# Tuning a two-helix minibinder against a SWIM-type domain protein

The starting design is a 69-residue minibinder that lays two helices against a SWIM-type domain-containing protein from Cytophagales.

Target sequence: MLPFPNFEQVIDTKILSAGYRYYAYQHIIEITLKDIGEWVAKVKGSQIYDVEIKLGNGYVEYFKCDCADGSLGEVCKHVVAVLYHIRESQMQTREDFAAFNTEVQTMLKDIPKEDMEAFMVSFASQNKNFREKLMAEFGE

Starting binder: QKKKKTEDEEMFYEFFKALFGFLRKYWKRKRAKMIKSGASEEEIQELEKRAQRILQLLNNYIQEFEAQQ

Co-folded model of the target and the binder:
């Protein structure tokens, strides 16, 4: 398995260089987090390729690309480009705290109060520490 | 105090996982409703961008906690 974020340690330098250029020159035209650690992307090369990556426990647990090299099961420049993007995105997300606060505020306005209340009650029923903190802060 | 701090970290980890699942389901439903009601492509893309930003923040925290285990 490829380590993440330290995937360069085990990938051919020619593939790394090509992948970094694809990332740096914006060949990734779509990228979406589908579930915890599960990424899908579209990468433009000679055509548009579909890339799937699963990250977990410090590794790339799964990768797939429908390009020629990827169809042979090899790590290709398209997968590498997506790995560079994910790593940079994770670093920048931590540094952009003011934008995070704004997005949380917008999210709270969009979610119906009843749905948020049901979620909070459900989690409190499952987690004693959370239940105790909730009662200490807002309880009578 | 050290044990209390560890318990808090575990609580936040579990909370963020639960919140991730809740928000993902919520936004999936909201997107479906917007499509049925004829929302513009720009409106749907804006929802998706905002949702992805928040889900990626939660994902980063969840994955960092798991990597420290």
């Amino acid at each position: 398995m490829l380590p993440f974020p330290n995937f360069e340690q085990v990938i051919d330098t020619k593939i790394l260089s090509a992948g970094y250029r694809y990332y740096a020159y914006q060949h990734i035209i779509e990228i979406t987090l589908k579930d915890i650690g599960e990424w899908v992307a579209k990468v433009k090369g000679s055509q548009i390729y579909d890339v799937e990556i699963k990250l977990g426990n410090g590794y790339v647990e799964y990768f797939k690309c429908d390009c020629a090299d990827g169809s042979l099961g090899e790590v290709c420049k398209h997968v590498v480009a997506v790995l560079y993007h994910i790593r940079e995105s994770q670093m920048q997300t931590r540094e952009d705290f003011a934008a995070f606060n704004t997005e949380v505020q917008t999210m709270l306005k969009d979610i119906p109060k009843e749905d948020m209340e049901a979620f909070m009650v459900s989690f409190a029923s499952q987690n004693k520490n959370f239940r105790e903190k909730l009662m200490a802060e807002f309880g009578e | 105090q050290k044990k209390k701090k560890t318990e808090d970290e575990e609580m936040f980890y579990e909370f963020f996982k639960a919140l991730f699942g809740f928000l993902r389901k919520y936004w999936k439903r909201k997107r479906a409703k917007m499509i049925k009601s004829g929302a513009s492509e720009e409106e749907i893309q804006e929802l998706e961008k905002r949702a992805q930003r928040i889900l990626q923040l939660l994902n980063n925290y969840i994955q960092e906690f798991e990597a420290q285990q």

Binder helix 1 presses Met11, Phe15, Ala18, Leu19 and Phe22 against an aromatic patch formed by target Phe119, Phe123 and Phe130. Helix 2 meets a more mixed surface that includes target Leu33, Leu55, Thr93 and Glu103. All structures and binding changes here are computed predictions, not laboratory measurements.

## Variant 1: E7Q/K17W/Q52S/I54R

Binder Glu7 and Gln52 hydrogen-bond to the target backbone at Asn129 and Leu33, while Lys17 and Ile54 touch target Ile36 and Met107. Following these mutations, the binder is predicted to bind less tightly, so the starting sequence remains the working design.

Arg54 forms salt bridges with target Glu103 and Asp110, but both backbone bonds disappear, which may outweigh the new charge pairs.

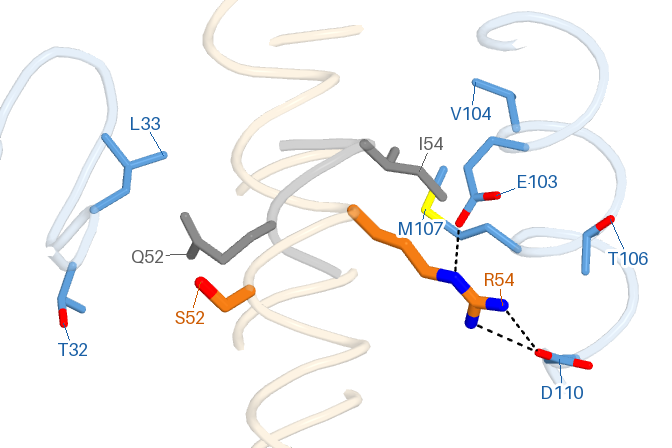
I54R and Q52S, with old side chains gray, new ones orange and target residues, including Leu33, Glu103 and Asp110, blue. Throughout, dashed lines are the polar contacts of just the one model drawn; some don't hold up in repeat predictions, and the text doesn't count them.

## Variant 2: M11Q/F22V/R24E

Binder Met11 lies against target Asn129, Phe130 and Lys133, and Phe22 against target Ile111, Asp115, Met116 and Phe119. Arg24 pairs with target Asp35. The combination is a predicted loss for binding and is dropped.

Gln11 keeps only target Phe130, and Val22 only target Phe119. Thinner packing probably hurts, as may placing Glu24 beside the like charge of target Asp35.

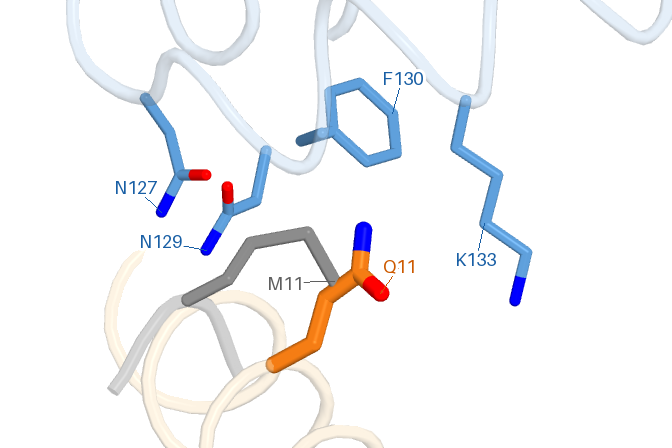
M11Q beside target Asn129, Phe130 and Lys133.

## Variant 3: R29K/L57H/N59D

Binder Arg29 has no stable partner. On helix 2, Leu57 touches target Thr93 and Phe100, while Asn59 meets target Leu33 and bonds to the backbone of target Gly37. In summary, the prediction is a large improvement, and this becomes the working design.

His57 and Asp59 keep their predecessors' partners, and Lys29 stays off the interface. Binder Tyr26 gains packing and a hydrogen bond with target Asp110, but the contacts hardly explain so large a gain.

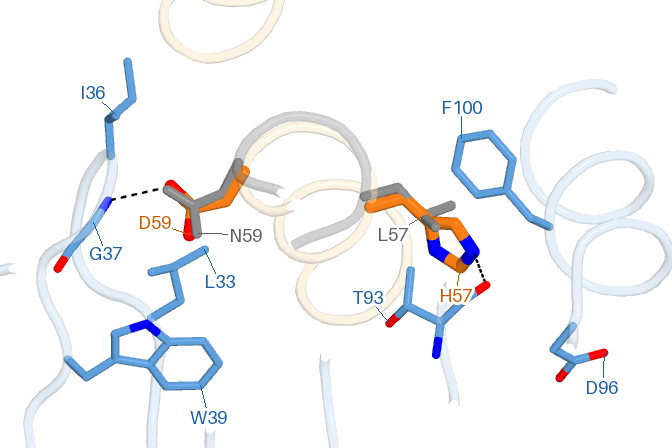
N59D and L57H with target Leu33, Gly37, Thr93 and Phe100.

## Variant 4: K4S/R24L/E66L

Binder Lys4 hydrogen-bonds to target Asn129, Arg24 engages target Lys34 and Asp35, and Glu66 bonds to the backbone of target Asn57. The prediction flags an affinity loss, and the working design stands.

Ser4 leaves the interface and both leucines merely graze it. The missing polar contacts may contribute, though their separate effects are unknown.

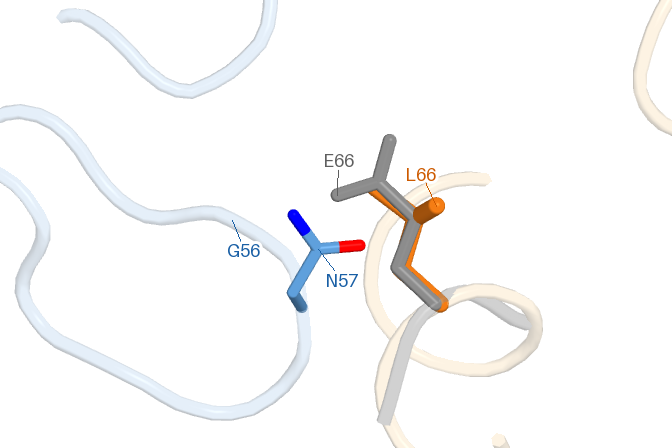
E66L beside target Gly56 and Asn57.

## Variant 5: M11L/Y26R/R50H/Q63H

Binder Met11 borders the aromatic patch, Tyr26 rests on target Asp110 and Ile111, and Arg50 and Gln63 touch target Glu103 and Leu55. With these mutations, the binder is expected to bind far less tightly, and none is kept.

The binder shifts: Arg26 pairs with target Glu114 and Asp115, His50 takes over target Asp110, and hydrogen bonds to target Asn129 break. The new charge pairs may pull helix 1 out of register.

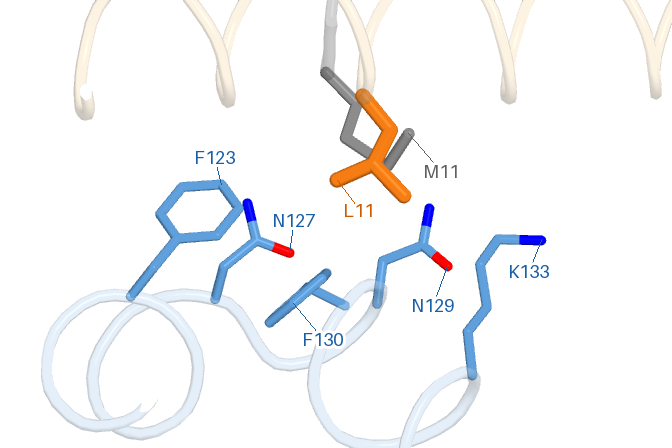
M11L among target Phe123, Phe130 and Lys133.

## Variant 6: R24L/I54V/Q56K/Q63Y

Binder Arg24 pairs with target Asp35, and Ile54 touches target Phe100, Glu103 and Met107. Gln56 meets target Leu33, Trp39 and Ser89, while Gln63 touches only target Leu55. This set is a predicted gain for binding and becomes the working design.

Leu24, Val54 and Lys56 all shed contacts, but Tyr63 spreads over target Phe4, Leu55, Gly56 and Gly58 and hydrogen-bonds to the target backbone at Phe4 and Tyr59. A flat ring tipped with a hydroxyl suits such exposed backbone, making Tyr63 the likeliest contributor, although it is not tested alone.

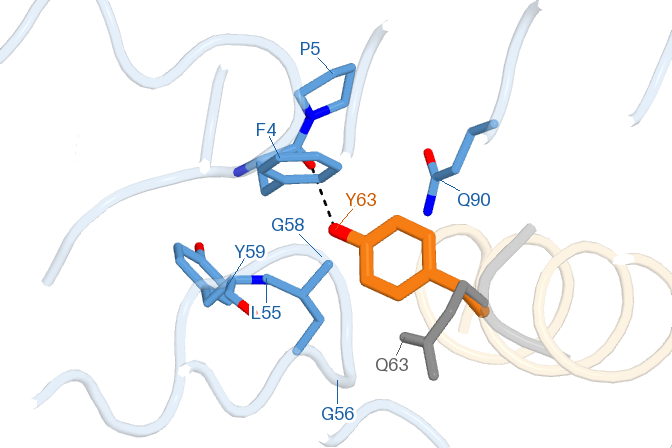
Q63Y among target Phe4, Leu55, Gly58 and Tyr59.

## Variant 7: E14Q/F15A/R50N/E66I

Binder Phe15 nestles among target Phe119, Met120, Phe123 and Phe130. Glu14, Arg50 and Glu66 meet target Phe123, Glu103 and Asn57, respectively. The computed result is a large setback, and the variant is discarded.

Gln14 and Ala15 touch only target Phe123, while Asn50 and Ile66 lose contact. Alanine probably leaves a hollow where the ring sat.

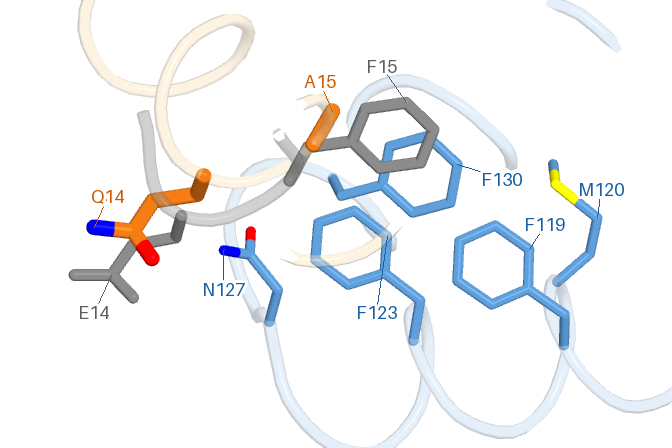
F15A and E14Q facing target Phe119, Phe123 and Phe130.

## Variant 8: M11F/F20M/K56D/H57R

Binder Met11 sits by target Phe130, and Phe20 covers target Leu33, Asp35 and Ile36. Lys56 touches target Trp39, and His57 target Thr93, Phe97 and Phe100. Modelling flags a large affinity loss, so nothing carries forward.

The binder repositions, with Arg57 bonding to the target backbone around Met107 and both Met20 and Asp56 disengaged. The replacements seem to fit the original arrangement poorly.

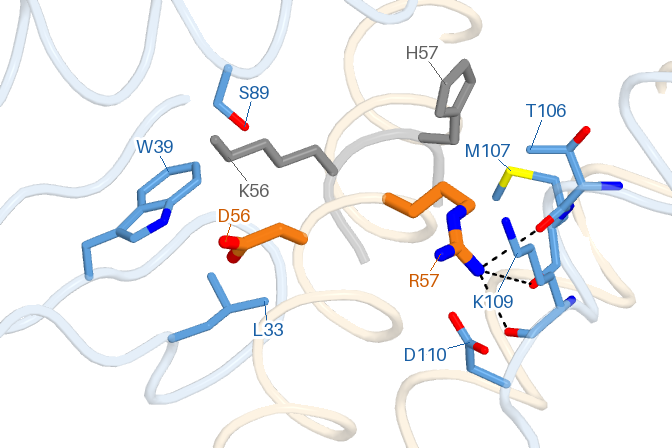
H57R and K56D with target Trp39, Thr106 and Met107.

## Variant 9: F20L/L55F/I62G

Binder Phe20 and Ile62 both touch target Ile36, while binder Leu55 brushes target Leu33. After these mutations, binding is predicted to be far weaker, and the working design stays.

Phe55 reaches target Met107, but Leu20 loses target Asp35 and Gly62 makes no lasting contact. Reduced cover around target Ile36 may matter, and glycine may also loosen helix 2.

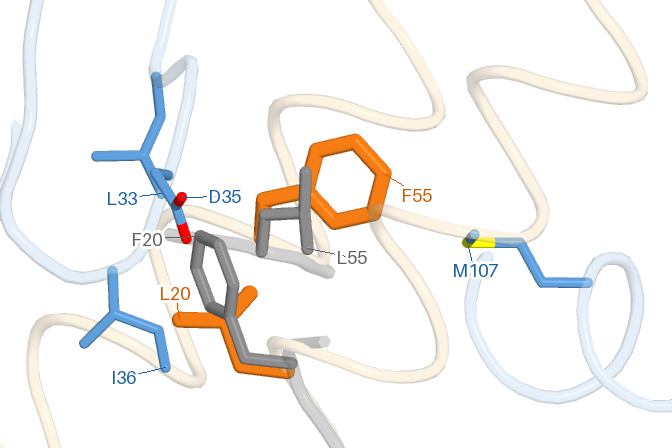
F20L and L55F with target Leu33, Ile36 and Met107.

## Variant 10: F15Y/F20V/Q52R

Binder Phe15 occupies the aromatic patch, while Phe20 and Gln52 both meet target Leu33. The trio is a large predicted loss for binding and is set aside.

No reliable bound arrangement emerges, so new contacts cannot be assigned. Disturbing two hydrophobic anchors at once is a possible cause.

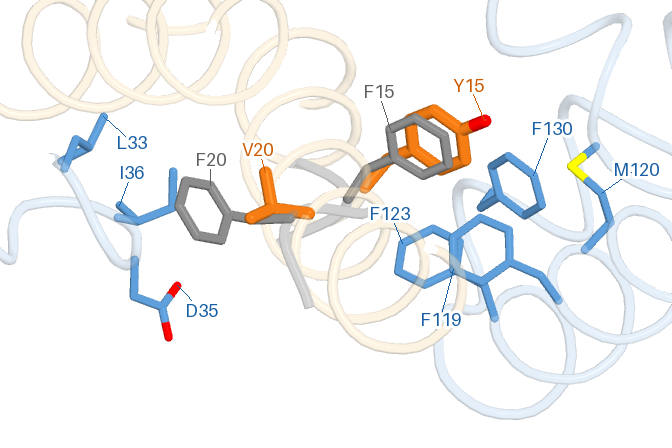
F15Y and F20V with target Leu33, Ile36, Phe119 and Phe123.

## Variant 11: L19V/Y63H/E64T

Binder Leu19 touches target Phe119, Tyr63 bridges target Phe4 and Tyr59, and Glu64 pairs with target Arg94. Overall, the prediction is a large setback, leaving the working design unchanged.

Val19 keeps its partner, but His63 makes only a bond to the backbone of target Leu55, and Thr64 loses the salt bridge. The end of helix 2 probably loses much of its grip.

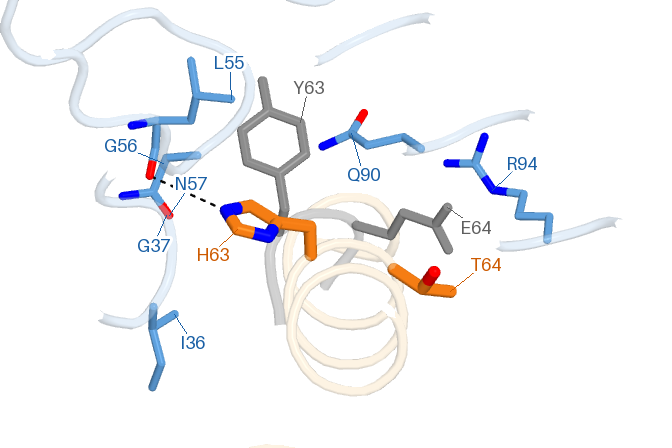
Y63H and E64T near target Leu55 and Arg94.

## Variant 12: M11H/F15P/L24F/A67I

Binder Met11 and Phe15 share target Phe130, whereas Leu24 and Ala67 only skim the target. The prediction warns of a large affinity loss, and the variant is dropped.

Phe24 finds target Met107, but His11 disengages and Pro15 reaches only target Phe123 and Asn127. Proline may distort helix 1, consistent with the polar contacts lost at binder Glu7 and Asp8.

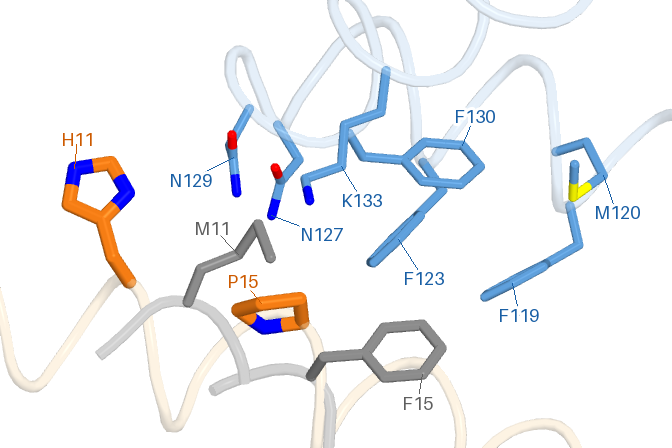
F15P and M11H against target Phe123, Asn127 and Phe130.

## Variant 13: E7Y/Y26K/W27N/E66I

Binder Glu7, Tyr26 and Glu66 hydrogen-bond to target Asn129, Asp110 and Asn57, and Tyr26 and Trp27 both touch target Met107. So mutated, the binder is expected to hold the target far less tightly and is not retained.

Lys26 pairs with target Asp115, and binder Phe20 trades target Leu33 and Asp35 for target Phe100. The two lost rings may help keep helix 1 seated.

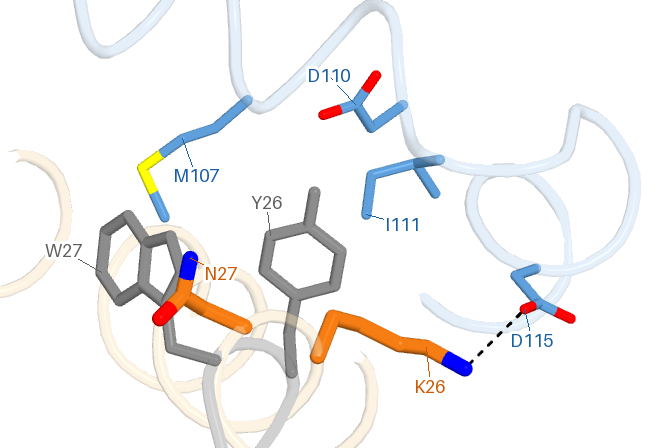
Y26K and W27N with target Met107, Asp110 and Asp115.

## Variant 14: F15Y/Y63L/A67F

Binder Phe15 sits in the aromatic patch, Tyr63 bonds to target Phe4 and Tyr59, and Ala67 skims target Asn57 and Gly58. The change is a modelled loss for binding and is not adopted.

Tyr15 loses target Met120, and Leu63 touches target Gly37 and Leu55 without hydrogen bonds. Packing Phe67 against target Gly58 apparently cannot compensate.

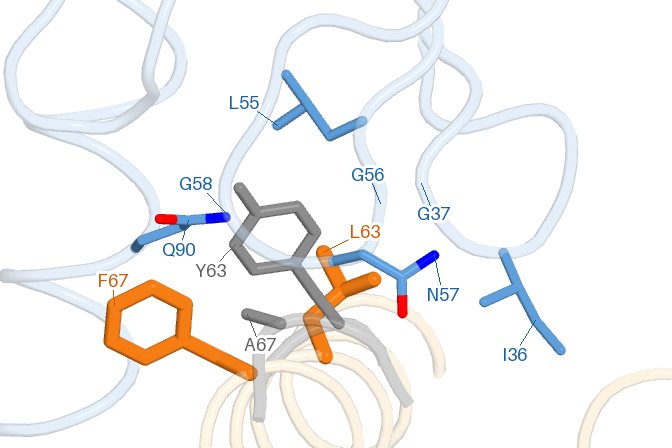
Y63L and A67F near target Gly37, Leu55 and Gly58.

## Variant 15: E7K/A18I/L23H

On helix 1, Glu7 bonds to target Asn129, Ala18 fits against target Phe119 and Phe123, and Leu23 touches target Met107. Taken together, the mutations are a predicted setback and are discarded.

None of the replacements holds a stable contact. Branched isoleucine may be too bulky for the alanine's site, and histidine may suit the target's methionine less well than leucine.

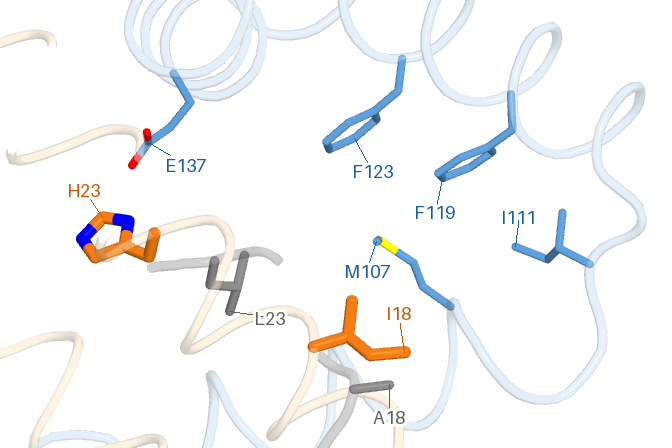
A18I and L23H with target Met107, Phe119 and Phe123.

## Variant 16: L19W/L23I/Y26W/K30P

Binder Leu19 and Leu23 touch target Phe119 and Met107, while Tyr26 and Lys30 make polar contacts with target Asp110. The calculation flags a large affinity loss, so the working design remains.

Trp19 and Trp26 reach target Val104 and Pro112, but the hydrogen bond and salt bridge from positions 26 and 30 vanish. Those losses, or proline straining helix 1, could be responsible.

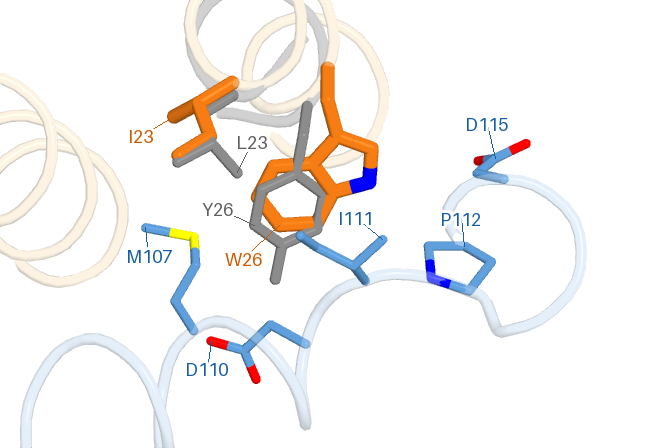
Y26W and L23I beside target Met107, Asp110 and Pro112.

## Variant 17: K4Q/D8N/K56M/I62D

Binder Lys4 grazes target Lys133, Asp8 engages target Asn129 and Lys133, and Lys56 and Ile62 touch target Trp39 and Ile36. Following these mutations, predicted binding is far weaker, and none is kept.

Met56 moves to target Leu33, neutral Asn8 forfeits the salt bridge, and Asp62 scarcely reaches target Ile36. A carboxylate is probably a poor neighbour for that nonpolar side chain.

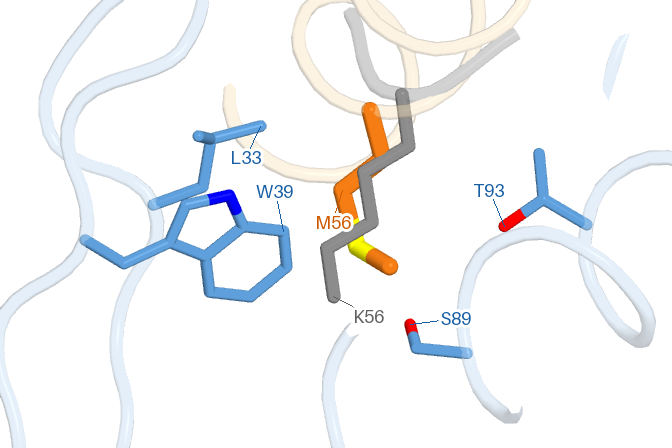
K56M near target Leu33 and Trp39.

## Variant 18: F15W/L19V/E64Y/A67R

Binder Phe15 and Leu19 meet the aromatic patch, Glu64 pairs with target Arg94, and Ala67 skims target Asn57 and Gly58. This variant is a large computed loss for binding and is dropped.

Trp15 and Val19 retain the same partners, while Tyr64 and Arg67 have none. The missing salt bridge may contribute, but the contacts only partly explain the size of the loss.

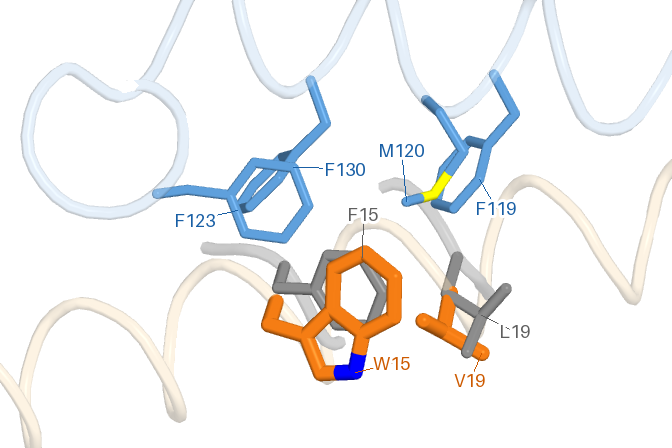
F15W and L19V against target Phe119, Met120, Phe123 and Phe130.

## What the predictions favor

The best design is variant 6, with far better predicted binding than the start and a confidently modelled interface. It carries R24L/R29K/I54V/Q56K/L57H/N59D/Q63Y.

Final binder: QKKKKTEDEEMFYEFFKALFGFLLKYWKKKRAKMIKSGASEEEIQELEKRAQRVLKHLDNYIYEFEAQQ

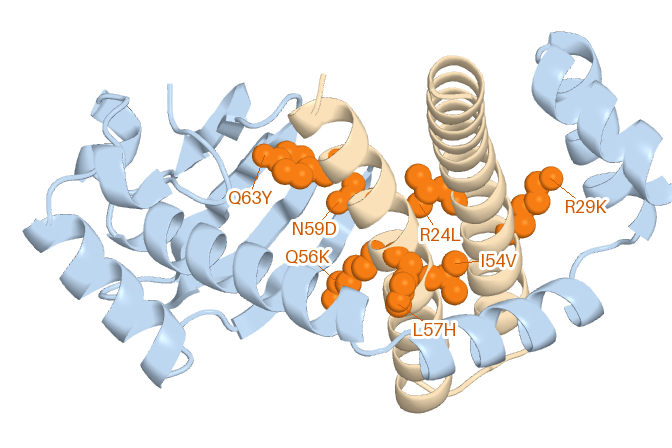
The final complex, with the target pale blue, the binder pale orange and side chains that differ from the start as orange spheres.

Because every variant combines mutations, preferences at single positions are inferences. On binder helix 1, the predictions favor a closely fitted hydrophobic face: Met11, Phe15, a small Ala18, Leu19 and Phe22 against the aromatic patch, and Phe20 over target Leu33 and Ile36. Tyr26 and Trp27 cover target Met107, with Tyr26 and Lys30 securing target Asp110 and an acidic Asp8 meeting target Lys133.

On helix 2, they favor polar His57 and Asp59, which arrive together with Lys29, a nonpolar Ile62, and Tyr63, which offers the target's backbone both a ring and a hydroxyl. Glu64 and Glu66 supply polar partners for target Arg94 and Asn57.

The predictions argue against proline or glycine in the helices, resizing the anchoring phenylalanines, and putting a charge at binder position 62. New salt bridges offer no dependable rescue when established packing and hydrogen bonds are given up.